# Fitting Three Helices to the Face of a Beta-Barrel

The target is an outer membrane protein beta-barrel domain-containing protein from Mucilaginibacter. Its site poses a mixed chemical problem: oily and aromatic side chains lie on neighboring strands, with charged residues set among them. A binder has to cover the greasy surface while giving the charges suitable partners.

Target sequence: MYSQPARTSIGIGAGINRPFKSGYGLGRDRVLQANIRLNNNLALMPLLGWETIAGGKNINDRSGFDAGFLNLAAKYFVSKNVFTYAGPSVYVGGSDGGVVGLGGSAGAGYNWNLDDYSSLEFSLRADALPTHLQAGTLIGLRVAYQFNFKPW

The binder is a 65-residue minibinder made of three helices.

Starting design: DEIEEALEALFEGLFEDGFFELFFAIIASLNPEDRKALEKAKKNFEKLREAFRKFIEEMKKREKR

A model of the two together, with the target as the first chain:
Amino acid sequence: MYSQPARTSIGIGAGINRPFKSGYGLGRDRVLQANIRLNNNLALMPLLGWETIAGGKNINDRSGFDAGFLNLAAKYFVSKNVFTYAGPSVYVGGSDGGVVGLGGSAGAGYNWNLDDYSSLEFSLRADALPTHLQAGTLIGLRVAYQFNFKPW
Amino acid sequence: DEIEEALEALFEGLFEDGFFELFFAIIASLNPEDRKALEKAKKNFEKLREAFRKFIEEMKKREKR
């Protein structure tokens, strides 16, 4: 191994999503994420976020909800810039609030290094929400801006 | 139209003042010795904000045909 990329980064991100189930409006999320690089191909990505899913506009449509979540993902870089990821999630919230449930997230994305200190991450994802939130699976996009700490 | 709504949602999520300020405060706490890198990152973030705003405005112009 000759040269190493940044071993640790912290980023903020925003995303949009839509449940597969009908009757919901646009979903939005905000996340704080970290990447802890284990080697050239693998990183751990803990992610803390807040999900807001709008209700539908018709009288018989579903109600929206909010939930906080923690996703603990592994990131695999199939090339220098392209990665996949997957990991379990814990969600807290919903219409009643305070209910905890298990879910997961998986996806693929592209990492664009802007300079030595910062990068921009784009991802397509599928999130499996816990059953108490009722929305099921989401498909979404996320953009994250990341600060790269110096290599050790 | 739906694309415009989605782009506005992404912009609001990423660039709303309180969220990115917290982000940079956390970085400053974890990396107090490399102030120069932090300032460059803040400049890159602001450039991204302006580029994204311009992109949204361009998309709006295209929809007004």

In the starting model, helix 1 runs past target residues Ala14, Gly15 and Ile16, helix 2 covers Ile10, Ile12 and Phe147, and helix 3 reaches Tyr145, Asp115 and Leu120. Structures and binding effects here are all computed, and none has been tested in the laboratory. Each variant is compared with the parent sequence, which changes only when a variant is predicted to improve on it.

## The helix 2 end, the helix 1 face and Tyr117

What does Leu30→Glu + Leu38→Ile do where helices 2 and 3 approach the target's Phe147 and Phe149? This variant is predicted to bind more weakly, so the parent sequence stays. Binder Leu30, at the end of helix 2, rests on Phe149, while Leu38 on helix 3 only grazes Phe147. The model places neither new side chain with confidence. A likely factor is the charge that Glu brings to an aromatic neighbor, though the pair is not separated.

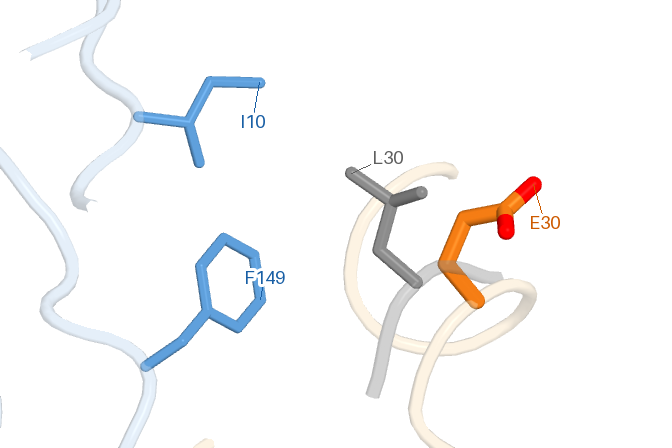
Close-up of Leu30→Glu with target residues Ile10 and Phe149; the old side chain is gray, the new one orange and the target blue. The close-ups each come from a single predicted structure, whose polar contacts are dashed; the text follows the consensus of the predictions, so the two can differ.

Can helix 1 use a different oily surface, with Ala9→Ile + Leu10→Ile? The pair is predicted to bind more tightly and is carried forward. Ala9 touches only target Arg28; Ile9 also reaches Ile16 and Leu26. Ile10 keeps Ala14 and Gly15, giving up Ile16 for Val143. The larger nonpolar side chain at position 9 probably helps by covering more oily surface, but the two substitutions are tested only together.

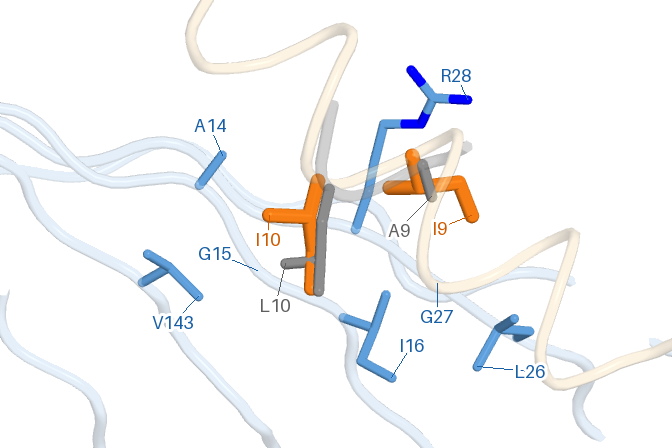
Close-up of Leu10→Ile and Ala9→Ile with target residues Ala14, Gly15, Ile16, Leu26, Gly27, Arg28 and Val143.

How does helix 3 respond to Ala37→Gly + Lys40→Arg beside target Tyr117? The variant is computed to be favorable, and both substitutions join the parent sequence. Ala37 packs against Tyr117, whereas Gly37 makes only light contact there. In exchange, Arg40 lies against Tyr117, where Lys40 merely brushed Asp115. The gain may come from the broad, flat end of Arg meeting an aromatic ring.

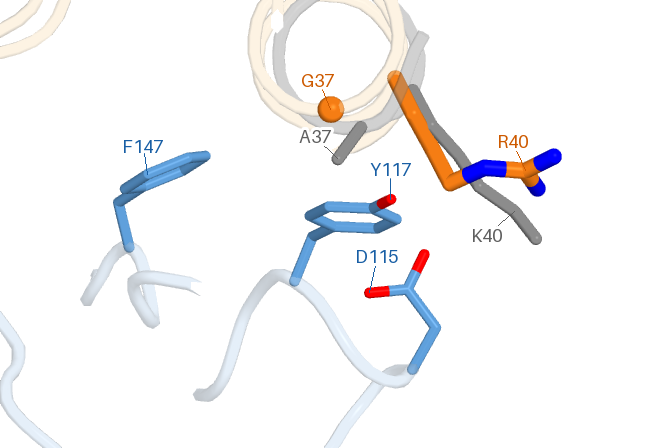
Close-up of Ala37→Gly and Lys40→Arg with target residues Asp115, Tyr117 and Phe147.

## The aromatic center around Ile12 and Tyr145

What follows from Phe19→Ile + Phe23→Tyr + Asn31→Glu, two helix 2 positions and the loop after them? Together they are predicted to destabilize the complex strongly, and the parent sequence is kept. Phe19 spans target Ile12, Arg30 and Val31; Ile19 retains only Ile12. Tyr23 keeps the contacts of Phe23 and its side chain adds hydrogen bonds to the backbone of Ile10 and Phe147. Glu31 still touches Phe149. The smaller side chain at position 19 is a plausible contributor, but not an isolated one.

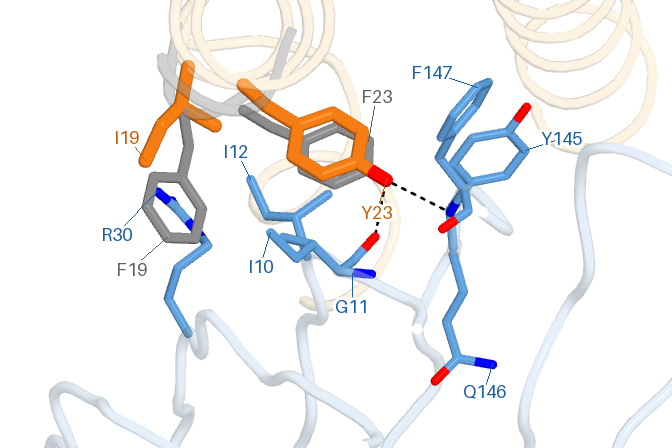
Close-up of Phe23→Tyr and Phe19→Ile with target residues Ile10, Gly11, Ile12, Arg30, Tyr145, Gln146 and Phe147.

Does helix 1 tolerate Glu2→Tyr + Leu14→Val? The answer is a large loss: the variant is predicted to bind much more weakly and is set aside. Glu2 forms a salt bridge with target Arg18, and Tyr2 finds no lasting contact. Leu14 touches Ile12, Gly13, Ala14 and Val143, of which Val14 keeps only Gly13 and Ala14. Losing both a charge pair and nonpolar bulk fits the result, without showing which matters more.

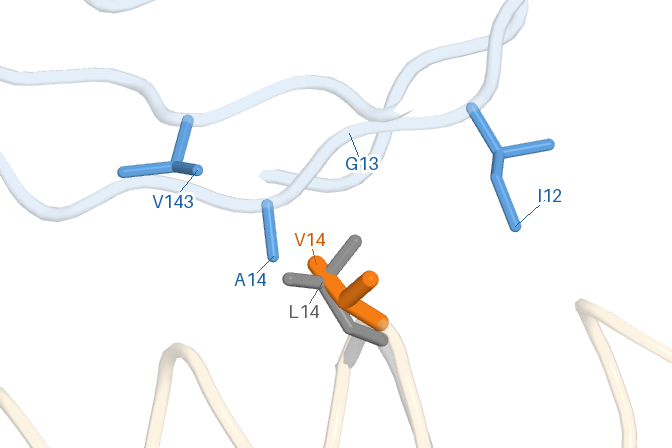
Close-up of Leu14→Val with target residues Ile12, Gly13, Ala14 and Val143.

Could aliphatic side chains serve in Phe23→Ile + Asn44→Met? This pair is computed to be unfavorable, leaving the parent sequence unchanged. On helix 2, Phe23 covers target Ile10, Gly11, Ile12 and Tyr145; Ile23 holds only Ile12. On helix 3, Asn44 hydrogen-bonds to Asp115 and Ser118, while Met44 packs against Leu114 and Ser118 instead. The likely cost is lost aromatic coverage, lost polar pairing, or both.

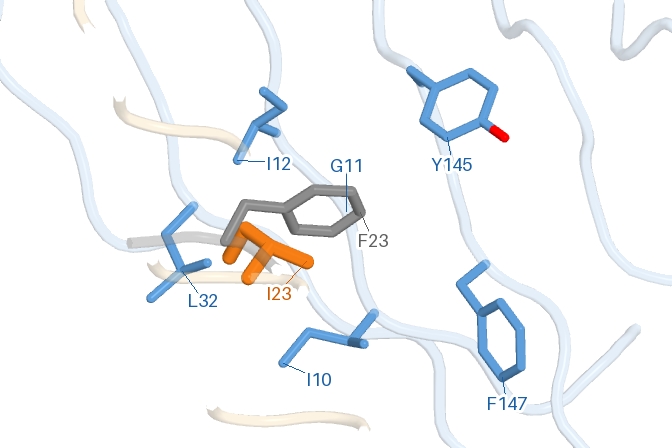
Close-up of Phe23→Ile with target residues Ile10, Gly11, Ile12, Leu32, Tyr145 and Phe147.

And a flexible side chain at both central positions, Ile10→Met + Phe23→Met? The double substitution is predicted to bind more weakly, and it is not adopted. Met10 on helix 1 trades target Ala14 for Arg142 but stays on Gly15, Ile16 and Val143. Met23 on helix 2 gives up Ile10 while holding Gly11, Ile12 and Tyr145. Most contacts survive, so they do not clearly explain the loss.

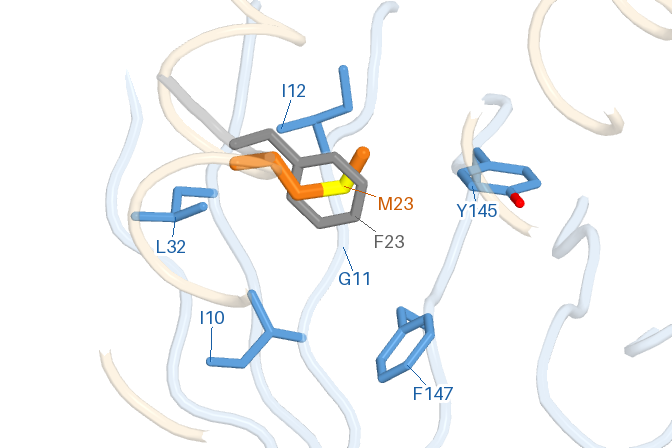
Close-up of Phe23→Met with target residues Ile10, Gly11, Ile12, Leu32, Tyr145 and Phe147.

What if the ring at position 23 gains a hydroxyl while position 40 reverses its charge, in Phe23→Tyr + Arg40→Glu? The variant is computed to be essentially neutral, so the parent sequence remains. Tyr23 keeps the contacts of Phe23, adds Leu32, and its side chain hydrogen-bonds to the backbone of target Ile10 and Phe147. Glu40 still touches Tyr117 but sits near Asp115, which carries the same charge. A benefit at one position may offset a cost at the other, though this pair cannot show it.

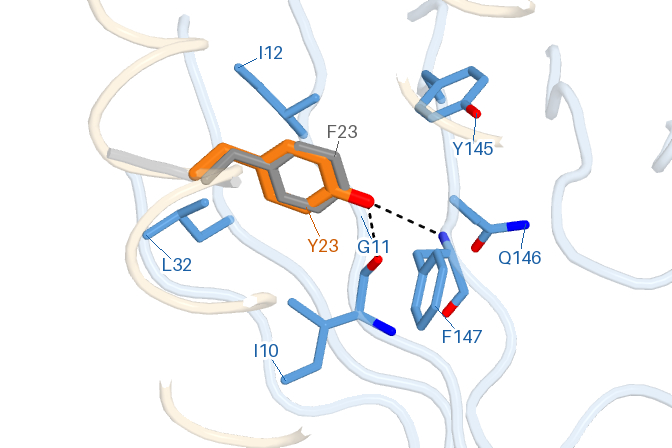
Close-up of Phe23→Tyr with target residues Ile10, Gly11, Ile12, Leu32, Tyr145, Gln146 and Phe147.

## The arginine strand and the Lys150 loop

Is there room for longer side chains in Ala6→Leu + Gly13→Gln + Asp17→Glu? The trio is predicted to destabilize the complex and is not kept. On helix 1, Leu6 adds target Leu26 to Ile16, and the Gln13 side chain hydrogen-bonds to the backbone of Gly15 while touching Arg28 and Arg30. At the start of helix 2, Asp17 loses its salt bridge with Arg30, which binder Glu16 takes over. Glu12 also loses its salt bridge with Arg28. That lost charge pairing may outweigh the new contacts.

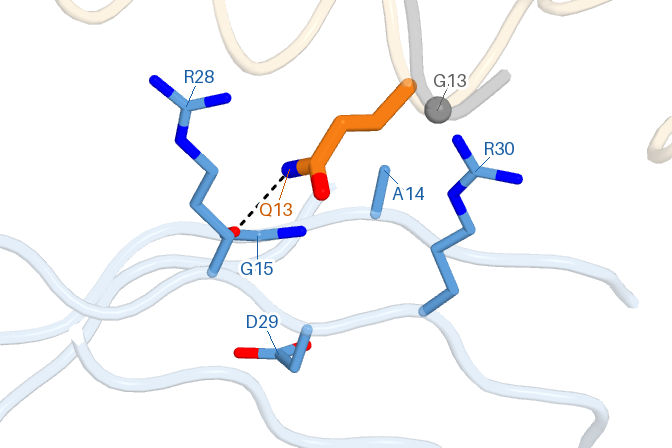
Close-up of Gly13→Gln with target residues Ala14, Gly15, Arg28, Asp29 and Arg30.

How does the turn into helix 3 handle Asp34→His + Leu38→Ala? This variant is predicted to bind far more weakly, and the parent sequence stands. Asp34, in the loop, lies against target Lys150; His34 does too, and adds Phe149. Ala38 packs on Phe147, which Leu38 only grazed. Elsewhere, Leu30 leaves Phe149 and Asn44 loses its hydrogen bond to Ser118. Removing a negative charge beside Lys150 may hurt, but the contacts do not account for so large a drop.

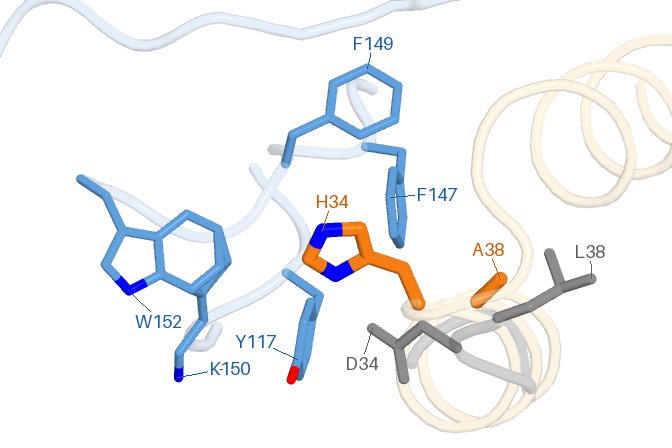
Close-up of Asp34→His and Leu38→Ala with target residues Tyr117, Phe147, Phe149, Lys150 and Trp152.

What does Glu16→Asp + Phe20→Ala + Lys64→Ser change near target Arg30? The variant is computed to be favorable, and all three substitutions are carried forward. Asp16, in the loop between helices 1 and 2, forms a salt bridge with Arg30 that Glu16 lacks, just as neighboring Asp17 loses its own. Position 20 on helix 2 makes only slight contact with Ile12 before and after, and position 64 on helix 3 touches nothing. One salt bridge replaces another, so the source of the gain stays unclear.

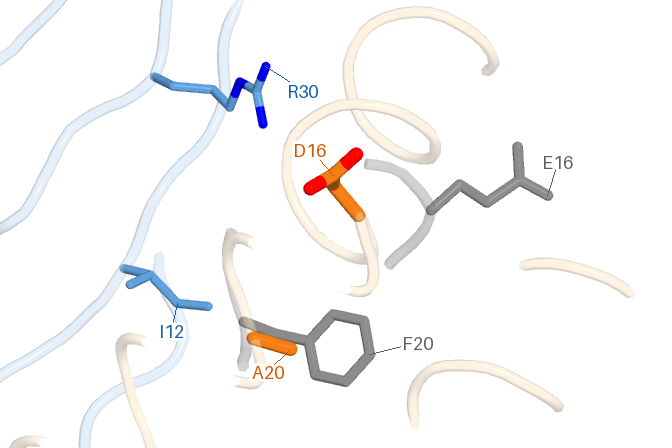
Close-up of Glu16→Asp and Phe20→Ala with target residues Ile12 and Arg30.

Will less charge suit the helix 3 side, in Asp34→Asn + Arg40→Val + Leu48→Met? The three together are predicted to bind much more weakly and are dropped. Asn34 keeps light contact with target Tyr117 and Lys150, and Val40 still packs on Tyr117. Met48 holds Leu120 and adds Tyr145, a residue that binder Asn44 no longer touches. Neutral Asn34 cannot offer Lys150 an opposite charge, a possible part of the cost.

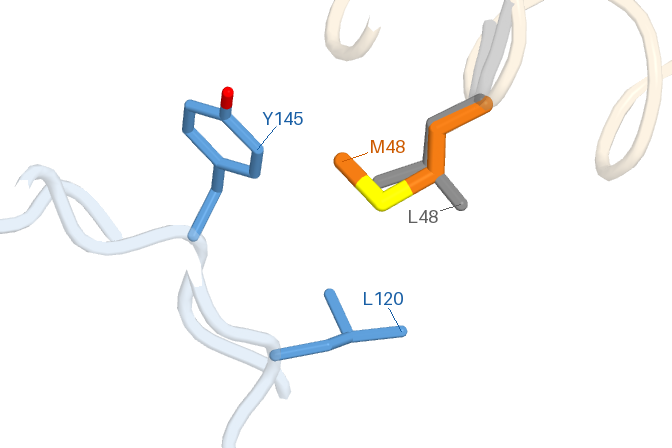
Close-up of Leu48→Met with target residues Leu120 and Tyr145.

## From Arg18 across to Tyr145

Can helix 1 give up two acids, as in Glu2→Tyr + Glu5→Met? The result is computed to be unfavorable, and the parent sequence is retained. Tyr2 makes no lasting contact, so the salt bridge between Glu2 and target Arg18 disappears. Met5 only skims Leu26, where Glu5 packs, and binder Ile9 lets go of Leu26 as well. The missing charge pair is a reasonable suspect.

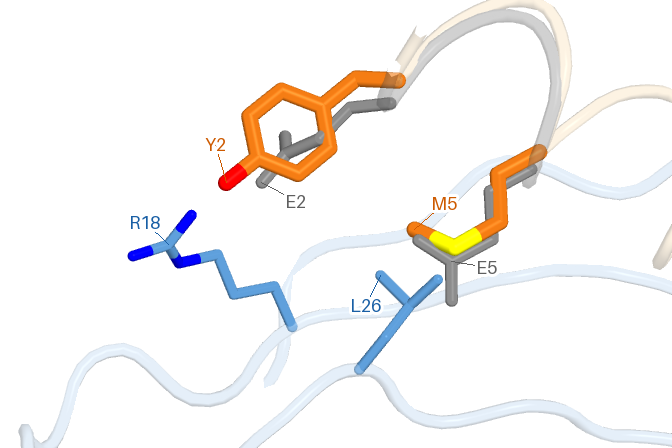
Close-up of Glu5→Met and Glu2→Tyr with target residues Arg18 and Leu26.

What do a larger ring, a plainer loop and a new hydroxyl do together, in Leu22→Trp + Asn31→Ala + Ala41→Ser? This variant is predicted to stabilize the complex, and it becomes the parent sequence. On helix 2, Leu22 makes no lasting contact, but Trp22 packs on target Leu32. Ala31 stays against Phe149, as Asn31 did. On helix 3, Ser41 keeps its backbone hydrogen bond to Tyr145 and gains another to that residue. A salt bridge between Asp34 and Lys150 also appears. Added nonpolar and polar contacts fit the gain, which belongs to the trio.

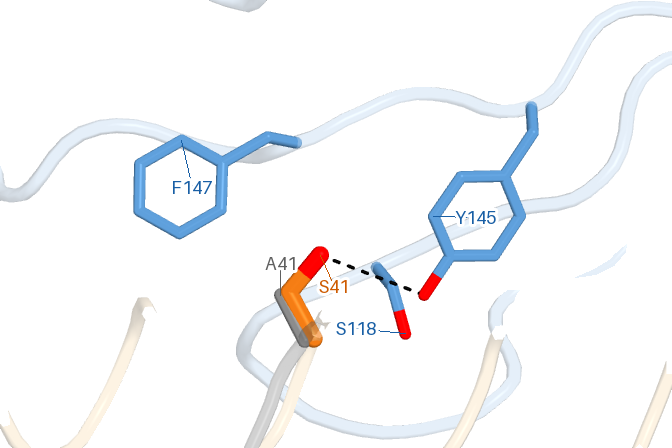
Close-up of Ala41→Ser with target residues Ser118, Tyr145 and Phe147.

How do Glu5→Tyr + Phe24→Leu + Asp34→Thr fare? They are predicted to weaken binding greatly, and none is adopted. Tyr5 still packs on target Leu26, and Leu24 on helix 2 loses a slight contact with Tyr145. Thr34 moves to Phe147, ending the salt bridge that Asp34 makes with Lys150. Near Arg30, the salt bridge shifts from Asp16 to Asp17. The clearest local loss is the charge pair at Lys150.

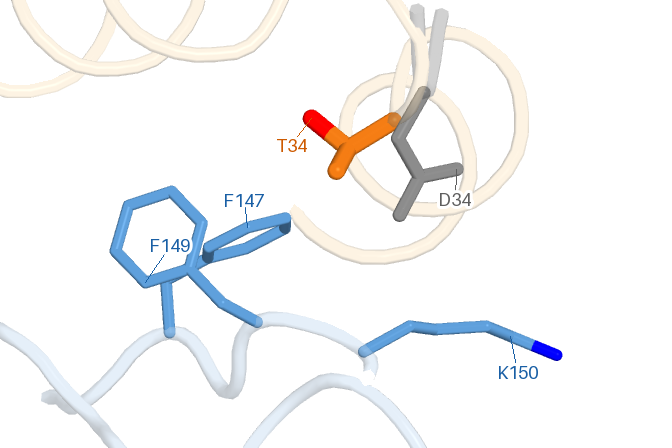
Close-up of Asp34→Thr with target residues Phe147, Phe149 and Lys150.

Is a small polar residue enough at the start of helix 1, in Glu2→Ser + Ala20→Leu? The pair is computed to be strongly unfavorable, so the parent sequence holds. Ser2 grazes target Leu26 and cannot replace the salt bridge to Arg18. Leu20 on helix 2 touches Ile12 as lightly as Ala20 did. On helix 3, Arg40 leaves Tyr117 and Asn44 loses its hydrogen bond to Ser118. The lost charge pair probably contributes.

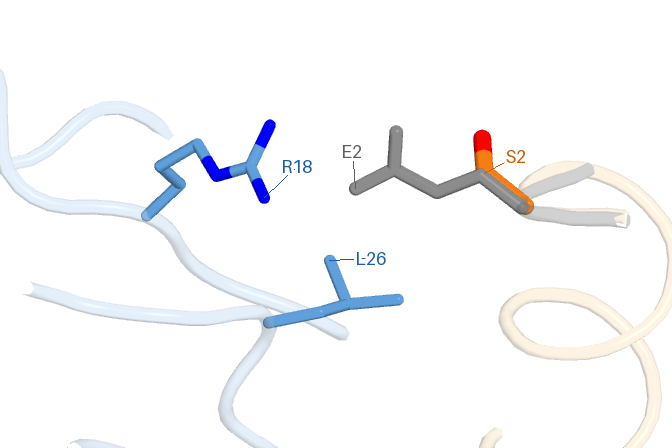
Close-up of Glu2→Ser with target residues Arg18 and Leu26.

## The strand at Val143

Does more reach help helix 1 in Ile10→Met + Leu38→Glu? The variant is predicted to bind much more weakly and is left behind. Met10 keeps target Gly15, Ile16 and Val143 and adds Leu141 and Arg142. Glu38 on helix 3 grazes Phe147, as Leu38 did. Elsewhere, binder Glu5 leaves Leu26, Ala6 leaves Ile16, and Gly13 loses its backbone hydrogen bond to Arg30. A charge near Phe147 may be unwelcome, but the size of the loss is not explained.

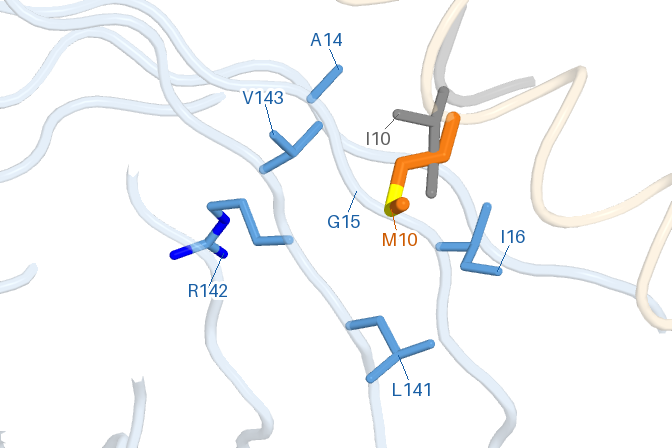
Close-up of Ile10→Met with target residues Ala14, Gly15, Ile16, Leu141, Arg142 and Val143.

What about aromatic bulk with a bare helix 3 position, Ile10→Phe + Leu30→Phe + Ser41→Gly? This combination is predicted to destabilize the complex strongly, and the parent sequence is unchanged. Phe10 gains target Ala14, Leu141 and Arg142, yet Phe30 loses the contact Leu30 has with Phe149. Gly41 keeps the backbone hydrogen bond to Tyr145 but has no side chain to make the second or to pack on Phe147. Those losses may outweigh what Phe10 gains.

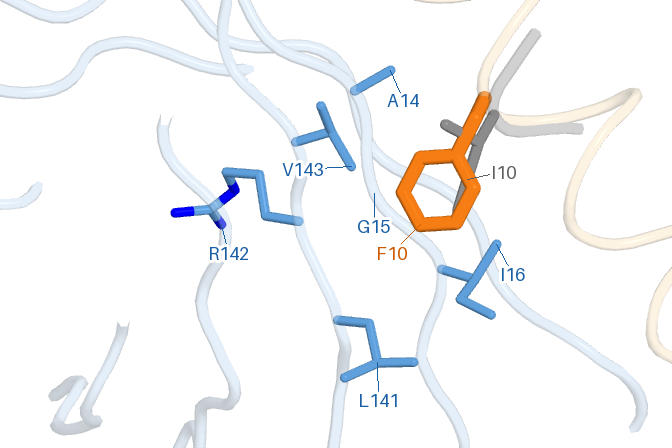
Close-up of Ile10→Phe with target residues Ala14, Gly15, Ile16, Leu141, Arg142 and Val143.

## The assembled interface

The best design is the parent sequence that emerges from Leu22→Trp + Asn31→Ala + Ala41→Ser, together with the substitutions kept before it. It is predicted to bind far more tightly than the starting design.

Final design: DEIEEALEIIFEGLFDDGFAEWFFAIIASLAPEDRKGLERSKKNFEKLREAFRKFIEEMKKRESR

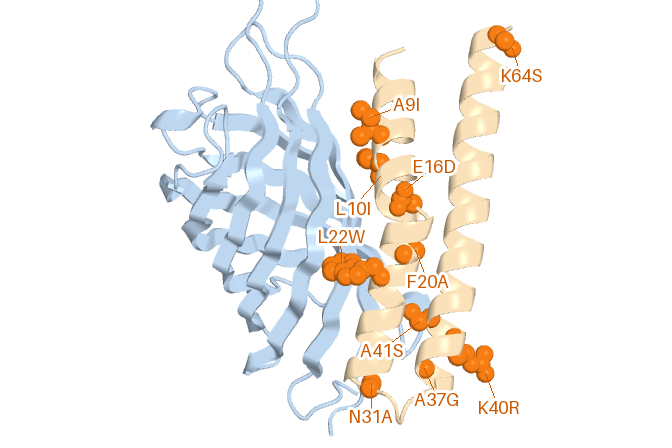
The whole final complex, with the target pale blue, the binder pale orange and the side chains that differ from the start shown as orange spheres.

## What this target wants from a binder

The predictions favor an oily center with charges placed at its edges. On helix 1, position 10 suits Ile: Met and Phe there touch more of the target in some variants, yet appear only in losing combinations. Ile9 and Leu14 supply further nonpolar cover. On helix 2, Phe19 and Phe23 cover the strand around Ile12, Trp22 reaches Leu32, and Leu30 meets Phe149. At position 23, Ile and Met appear only in weaker variants, while Tyr appears in one neutral and one much weaker variant, so it remains an open option.

At the edges, the predictions favor acids facing the target's basic residues: Glu2 at Arg18, Asp16 at Arg30 and Asp34 at Lys150. Every replacement tried at positions 2 and 34 falls in a losing variant, always with other substitutions. On helix 3, Ser41 and Asn44 provide polar contacts, Arg40 packs on Tyr117, and Leu48 covers Leu120.

Best avoided are losing the acids at positions 2 and 34, trimming the large side chains at 14 and 19, and putting Glu at position 30 or 38. Most of these warnings come from combined substitutions, so they are leads to test singly. Extra contact alone is a poor guide here: several variants gain contacts and are still predicted to bind more weakly.